User: The target is a DUF1659 domain-containing protein from Bacillaceae.

Target sequence: MANLEHKHAVLKLYFEGEVTEDGKMRTKSKSYRNLRANVTADQLETVAVSLSSFSDSVYIGAEKIETMQVI

Starting nanobody, numbered sequentially along the chain: EVQLVESGGGLVQPGGSLRLSCAASGGTLSDYIMGWFRQAPGKEREFVAAIDGSDGRTAYADSVKGRFTISADNSKNTAYLQMNSLKPEDTAVYYCAKISLDAPGDWGQGTLVTVSS

Modelled complex:
């Protein structure tokens, strides 16, 4: 019987970056490693908003990137 | 592992001031980012202020900038939120929390601040 096991997770924050010559906005990101496996959405939002508050750049949003291993 | 206890809430009139405390035990406050959050009845919990214990950087929600000041006293292992020029919309339960990726967001009971004439 196959199973999925947590391997690691990253919290990635996205911010507005530079505007290109054709008027499109780039995004910038900052990654925070060692995110715990059982973090809830409310906990993630709390951490993301708090960490984003230290940046002068405009915060766009966050992603949880989880790597699972099939075993 | 780190235990945080909020105190200092109470009833004040508009324009008044209060100082909230967040006492830490089981860990050293300067090793963590500490945040203040608040929740008014019927609303979502919202970010108020944060301090990075390692370098002293601070950040504030737009709604409190210029009126609230977050600080830390490492000798007492305690963070503070000085709230000035209080308004009725500041009425909420205020929570302090350690901001971390490995144990985020365990909320305590909080401390109630009521701003009313």
């Amino acid at each position: 019987m196959a199973n999925l096991e947590h391997k690691h997770a990253v919290l990635k924050l996205y911010f507005e970056g530079e505007v290109t010559e054709d008027g499109k906005m780039r995004t910038k990101s900052k990654s925070y490693r060692n995110l715990r496996a059982n973090v809830t959405a409310d906990q993630l939002e709390t951490v993301a908003v708090s960490l984003s508050s230290f940046s002068d750049s405009v915060y766009i949003g966050a992603e949880k990137i989880e790597t699972m291993q099939v075993i | 592992e780190v235990q945080l206890v909020e105190s200092g809430g109470g009833l004040v009139q508009p324009g008044g001031s209060l100082r909230l405390s967040c006492a830490a035990s089981g860990g050293t406050l300067s090793d963590y980012i500490m945040g203040w959050f608040r929740q008014a009845p019927g609303k979502e919990r919202e970010f108020v202020a944060a301090i990075d214990g390692s370098d002293g950087r601070t950040a504030y929600a737009d709604s409190v900038k210029g009126r609230f000041t977050i600080s830390a006293d490492n000798s007492k292992n305690t963070a503070y939120l000085q709230m000035n020029s209080l308004k009725p919309e500041d009425t909420a339960v205020y929570y302090c929390a350690k901001i971390s990726l490995d144990a985020p967001g365990d909320w305590g009971q909080g401390t109630l601040v009521t701003v009313s004439s």

All structures and effects on binding here come from computational prediction, not measurement.

How does a design with binder substitutions Asp52 to Ile, Ala59 to Trp, Ser100 to Trp and Pro104 to Glu compare with the starting nanobody?

Expert: Its predicted affinity falls far short. Originally, binder Asp52 and Ala59 rest against target Phe54, Ser100 grazes target Val47, and Pro104 meets target Val39 and Gln43. The variant has no reliable pose. Two bulky tryptophans may crowd the interface, but no single substitution can be blamed. The starting nanobody remains the working design.

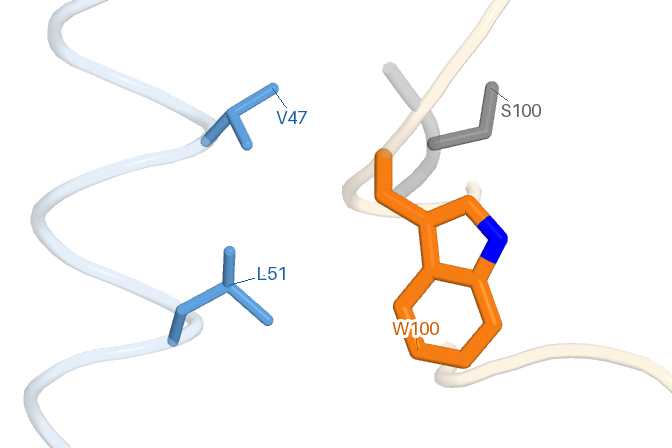
Ser100 to Trp overlaid on the earlier pose near target Val47 and Leu51, with the old side chain gray, the new one orange and target residues blue. Throughout, dashed lines are the polar contacts of just the one model drawn; the discussion ignores those that don't recur across predictions.

User: Determine whether binding rises after Ala50 to Leu and Leu101 to Gln.

Expert: No, it is predicted to fall. Binder Leu101 in CDR3 normally nestles against target Leu11, Tyr32 and Leu35, with a backbone hydrogen bond to Arg36, while binder Ala50 touches target Phe54. The variant cannot be placed confidently. Polar glutamine plausibly suits that hydrophobic patch poorly, though the larger residue at 50 may also hurt.

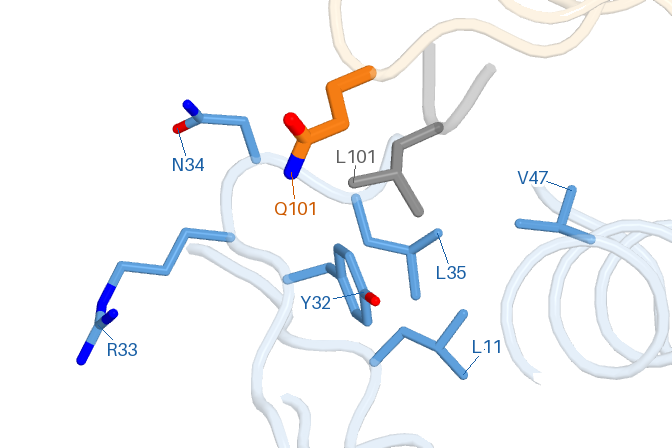
Leu101 to Gln overlaid on the earlier pose, near target Leu11, Tyr32 and Leu35.

User: Is binding preserved with Gly53 to Leu and Asp102 to Thr?

Expert: Preserved and improved in the prediction, so this becomes the working design. Binder Asp102 only brushes target Arg36, whereas Thr102 sits against target Asn34. Binder position 53 makes no consistent contact either way. Target Asp42 also gains a salt bridge from framework Arg45 and a hydrogen bond from framework Trp107. Threonine may seat CDR3 better, but its effect is not isolated.

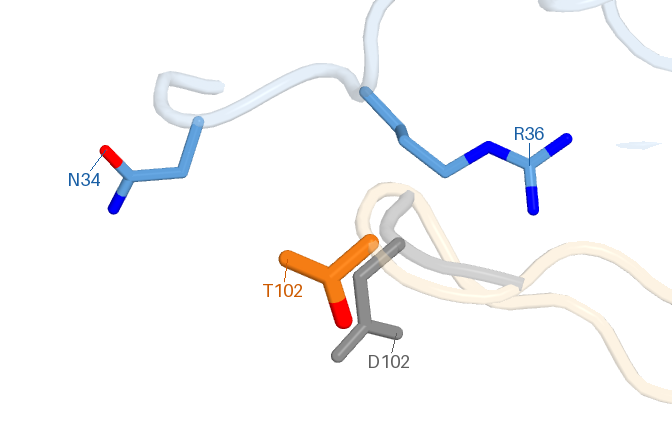
Asp102 to Thr beside target Asn34 and Arg36.

User: Is binding diminished by Ile99 to Val and Ser100 to Gly?

Expert: Yes, predicted binding is greatly diminished. Binder Ile99 lies against target Val47 and Ser50, with binder Ser100 skimming Val47, and no dependable pose emerges once they change. Valine offers less packing surface and glycine frees the backbone, so either could unsettle CDR3.

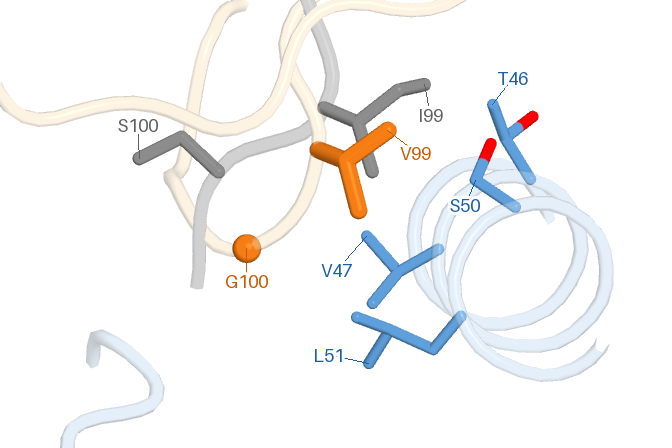
Ile99 to Val and Ser100 to Gly near target Thr46, Val47, Ser50 and Leu51.

User: How does Ala50 to Val, Asp52 to Tyr, Thr58 to Ser and Ala97 to Val compare with the working design?

Expert: The combination falls far short in predicted affinity. Binder Ala50 and Asp52 contact target Phe54, while binder Thr58 and Ala97 scarcely reach the target. The new contacts are uncertain, but larger side chains at 50 and 52 could leave too little room for the Phe54 ring.

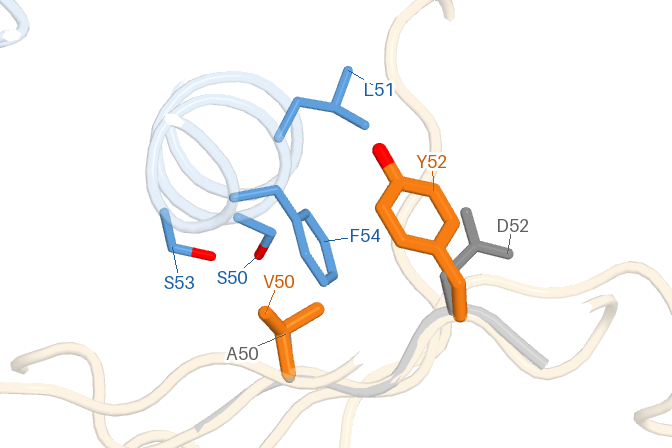
Asp52 to Tyr and Ala50 to Val overlaid on the earlier pose, near target Ser53 and Phe54.

User: Does binding rise after Ile33 to Val, Ala50 to Ser, Ile51 to Thr and Gly105 to His?

Expert: No, it stays about flat in the prediction, and none is kept. Binder Val33 and Ser50 retain contact with target Phe54, and the serine adds a hydrogen bond to target Ser53. Binder Ile99 gains target Leu51, while positions 51 and 105 of the binder stay peripheral. The hydrogen bond may merely repay the cost of removing water from the hydroxyl.

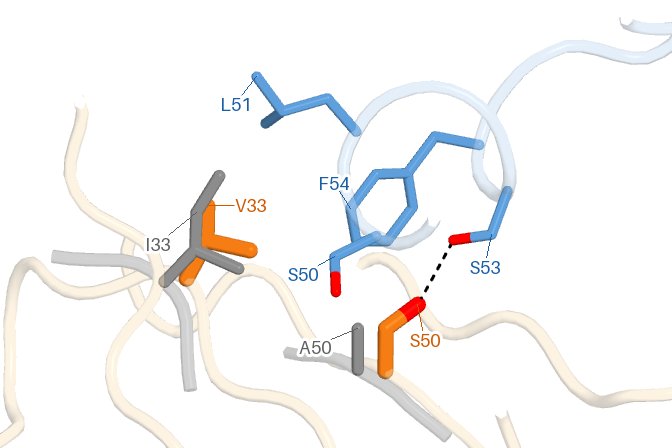
Ala50 to Ser and Ile33 to Val near target Ser53 and Phe54.

User: Is binding preserved with Arg57 to Ser and Thr102 to Asn?

Expert: No, predicted binding is reduced. Binder Ser57 still meets target Phe54, as arginine does, but Asn102 trades threonine's packing against target Asn34 for glancing contacts with Asn34 and Arg36. Branched threonine may fit better, although losing the arginine could contribute.

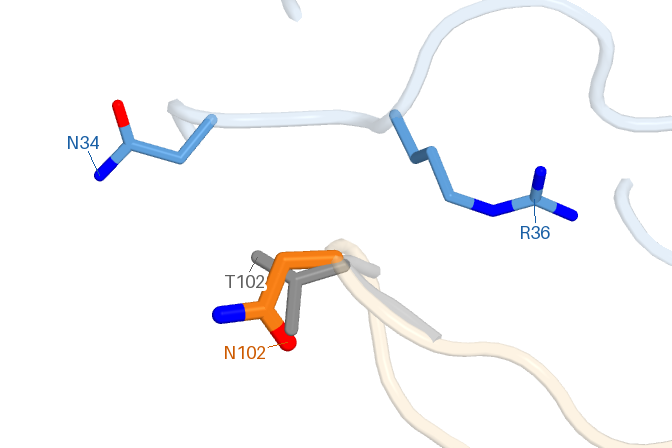
Thr102 to Asn beside target Asn34 and Arg36.

User: Is binding diminished by Ala59 to Gly?

Expert: No, it is predicted to be enhanced, and Gly59 joins the working design. Without its methyl group, this CDR2 residue goes from packing against target Ser53 and Phe54 to merely grazing them, while binder Phe47 and Ala50 pick up contact with target Ser50. Removing bulk probably lets the target helix settle closer. The gain comes despite binder Arg57 approaching the similarly charged target Lys30.

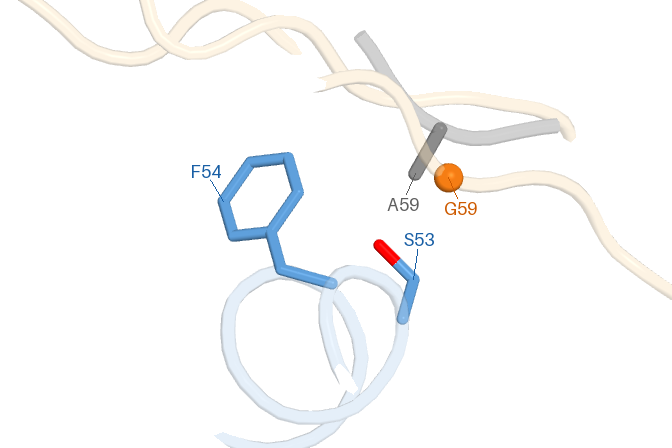
Ala59 to Gly beside target Ser53 and Phe54.

User: How does a design with Asp52 to Ile, Arg57 to Ile, Leu101 to Asp and Pro104 to Thr compare?

Expert: Its modelled affinity falls far below the working design's. No trustworthy pose remains. The substitutions alter two contacts with target Phe54 and both hydrophobic CDR3 contacts at 101 and 104. Any relief of repulsion from target Lys30 seems outweighed, perhaps by aspartate's charge facing target Leu11, Tyr32 and Leu35.

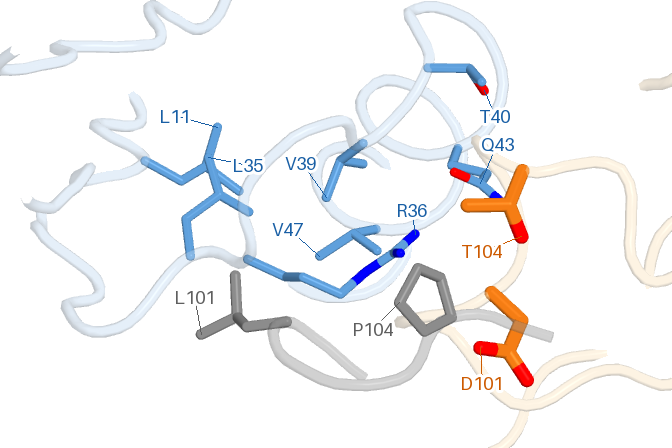
Leu101 to Asp and Pro104 to Thr overlaid on the earlier pose, near target Leu11, Leu35, Val39 and Gln43.

User: Determine whether binding rises after Ser100 to Gly and Gly105 to Arg.

Expert: No, predicted binding falls sharply. Binder position 100 loses its faint touch on target Val47, and Arg105, like glycine, hardly reaches target Gln43. Elsewhere, binder Ala50, Leu101 and Pro104 lose target Ser50, Leu11 and Val39, respectively. Both designs containing Gly100 fare badly, suggesting that serine supports the loop's shape, though neither isolates it.

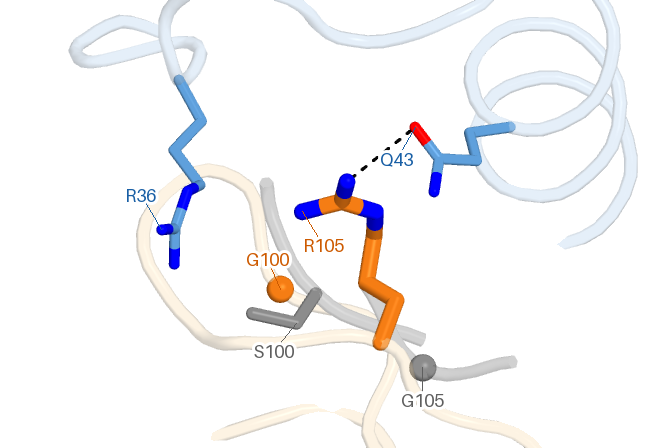
Gly105 to Arg and Ser100 to Gly, with target Arg36 and Gln43.

User: Is binding preserved with Thr58 to Ile and Pro104 to Leu?

Expert: Yes, it is essentially preserved in the prediction, and the working design stays unchanged. Binder Leu104 keeps proline's contacts with target Val39 and Gln43 but not Arg36. Binder position 58 remains marginal, and Ala50 loses target Ser50. Leucine appears to be an adequate nonpolar replacement.

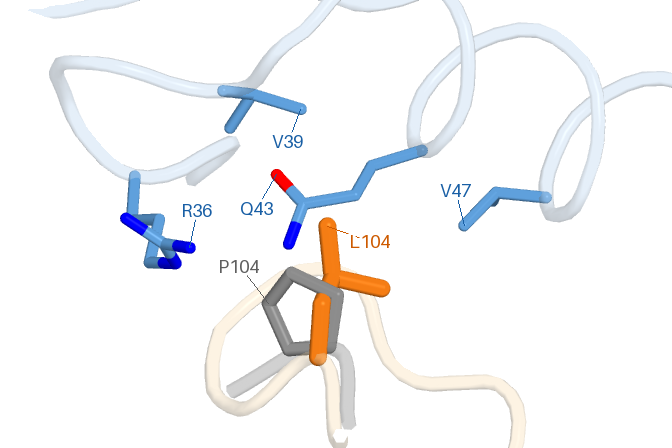
Pro104 to Leu near target Arg36, Val39, Gln43 and Val47.

User: Is binding diminished by Ile51 to Phe?

Expert: No, expected binding is about the same, so Ile51 stays. Either side chain at this CDR2 position only skirts target Phe54, so the ring apparently adds little useful surface. Binder Pro104 loses target Val39 without evident cost.

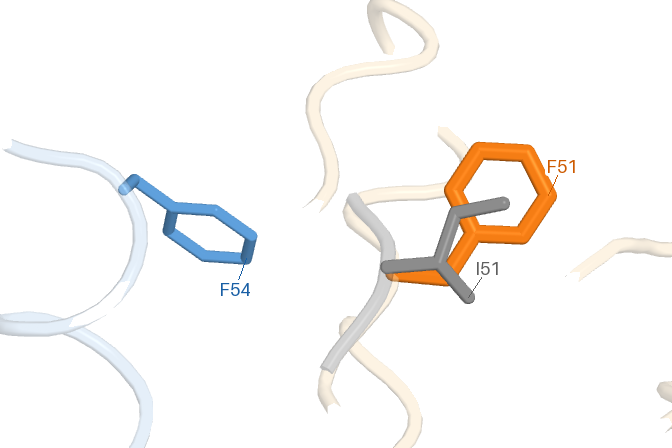
Ile51 to Phe near target Phe54.

User: How does Ile51 to Tyr compare with the working design?

Expert: It matches closely in predicted affinity and is not adopted. Tyrosine also scarcely reaches target Phe54, its hydroxyl gains no target partner, and binder Ala50 loses target Ser50. Position 51 seems tolerant because it lies at the interface's edge.

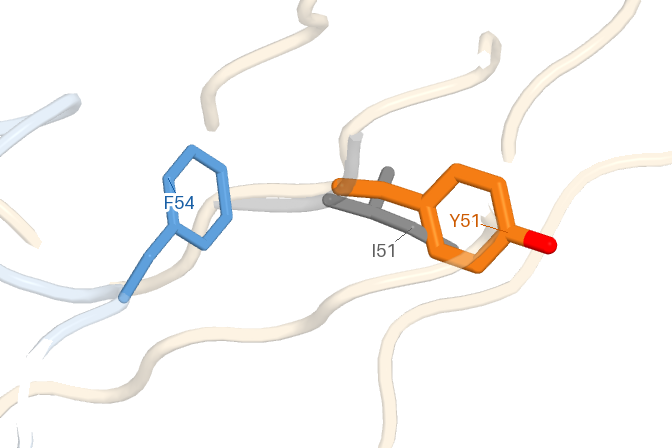
Ile51 to Tyr near target Phe54.

User: Does binding rise after Leu29 to Ile, Met34 to Ile, Thr58 to Ile and Pro104 to Leu?

Expert: Yes, it is predicted to rise, and all four enter the working design. Binder Leu104 keeps target Val39 and Gln43 and exchanges Arg36 for Val47. Binder Ile58 stays marginal, and Ala50 loses target Ser50. Since the substitutions at 58 and 104 are neutral as a pair, the CDR1 changes appear to matter. Neither has a stable target contact before or after, so their influence is presumably indirect.

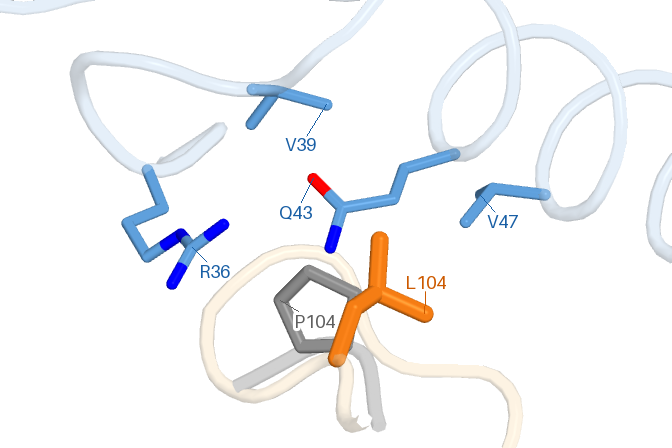
Pro104 to Leu among target Arg36, Val39, Gln43 and Val47.

User: Is binding preserved with Ala50 to Leu and Ile51 to Val?

Expert: No, computed binding is greatly reduced. Binder Leu50 keeps target Phe54 and adds target Ser50, while Val51 remains peripheral, so contacts alone do not explain the drop. Because binder position 51 tolerates other replacements, crowding by Leu50 is the likelier cause.

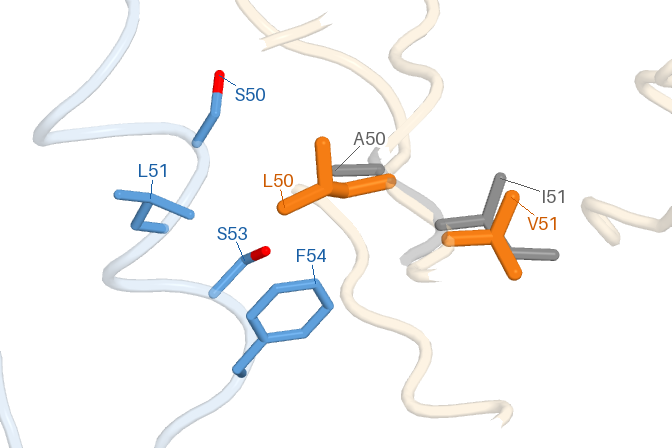
Ala50 to Leu and Ile51 to Val near target Ser50, Ser53 and Phe54.

User: Is binding diminished by Gly59 to Leu, Ser100 to Arg, Leu101 to Tyr and Leu104 to Phe?

Expert: Yes, predicted binding is severely diminished. The variant has no credible placement, so its contacts are unknown. Every substitution adds bulk, which could obstruct target Ser53 and Phe54 beside binder position 59 or overfill the leucines' sites around target Leu35 and Val39.

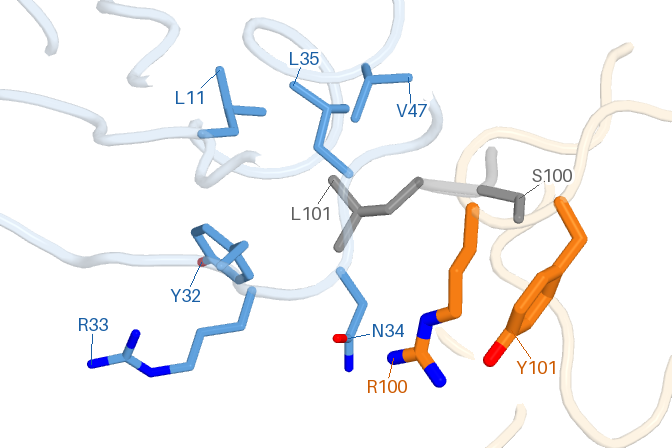
Leu101 to Tyr and Ser100 to Arg overlaid on the earlier pose, near target Leu11, Tyr32, Leu35 and Val47.

User: How does Leu104 to Gly compare with the working design?

Expert: Its predicted affinity matches closely, and Leu104 is retained. Glycine gives up packing against target Val39, Gln43 and Val47 and just brushes Arg36. Those contacts apparently contribute little, or something unseen compensates for their loss.

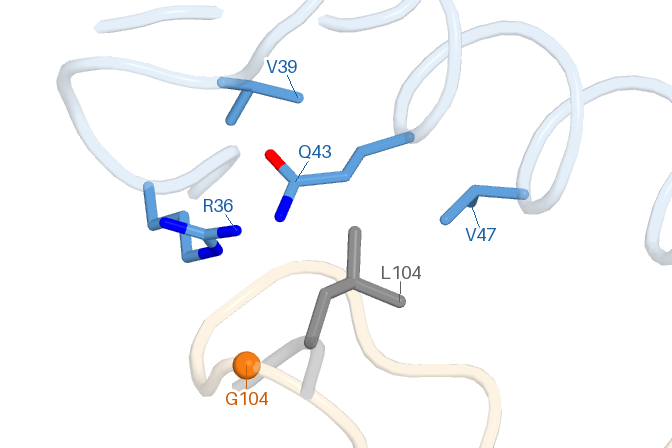
Leu104 to Gly near target Arg36, Val39, Gln43 and Val47.

User: Which design is best overall?

Expert: The one combining Leu29 to Ile, Met34 to Ile, Gly53 to Leu, Thr58 to Ile, Ala59 to Gly, Asp102 to Thr and Pro104 to Leu. Its predicted binding is far better than the starting nanobody's, with moderate confidence in the interface.

Final sequence: EVQLVESGGGLVQPGGSLRLSCAASGGTISDYIIGWFRQAPGKEREFVAAIDLSDGRIGYADSVKGRFTISADNSKNTAYLQMNSLKPEDTAVYYCAKISLTALGDWGQGTLVTVSS

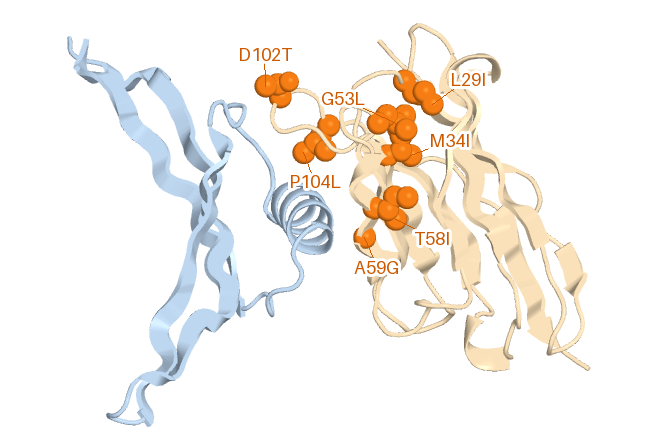
The whole final complex, with the target pale blue, the binder pale orange and side chains that differ from the start as orange spheres.

User: What does this target want from a binder?

Expert: The predictions favor mostly nonpolar packing in two regions. In CDR3, Leu101 meets target Leu11, Tyr32 and Leu35 and bonds to the Arg36 backbone, Ile99 covers target Val47 and Ser50, and Thr102 rests on target Asn34. Along the target helix, binder Phe37, Phe47 and Trp107 supply aromatic surface, while binder Ile33, Ala50, Asp52 and Arg57 surround target Phe54.

Small binder residues are favored beside that helix: alanine or serine at 50 and glycine at 59. Position 51 is permissive, and 104 accepts proline, leucine or glycine. The isoleucines at 29 and 34 appear worth keeping. The predictions argue against bulk at 50 or 59, polar or oversized replacements for Leu101, and replacing Asp52 or Ser100, although these cautions come from designs with several substitutions at once.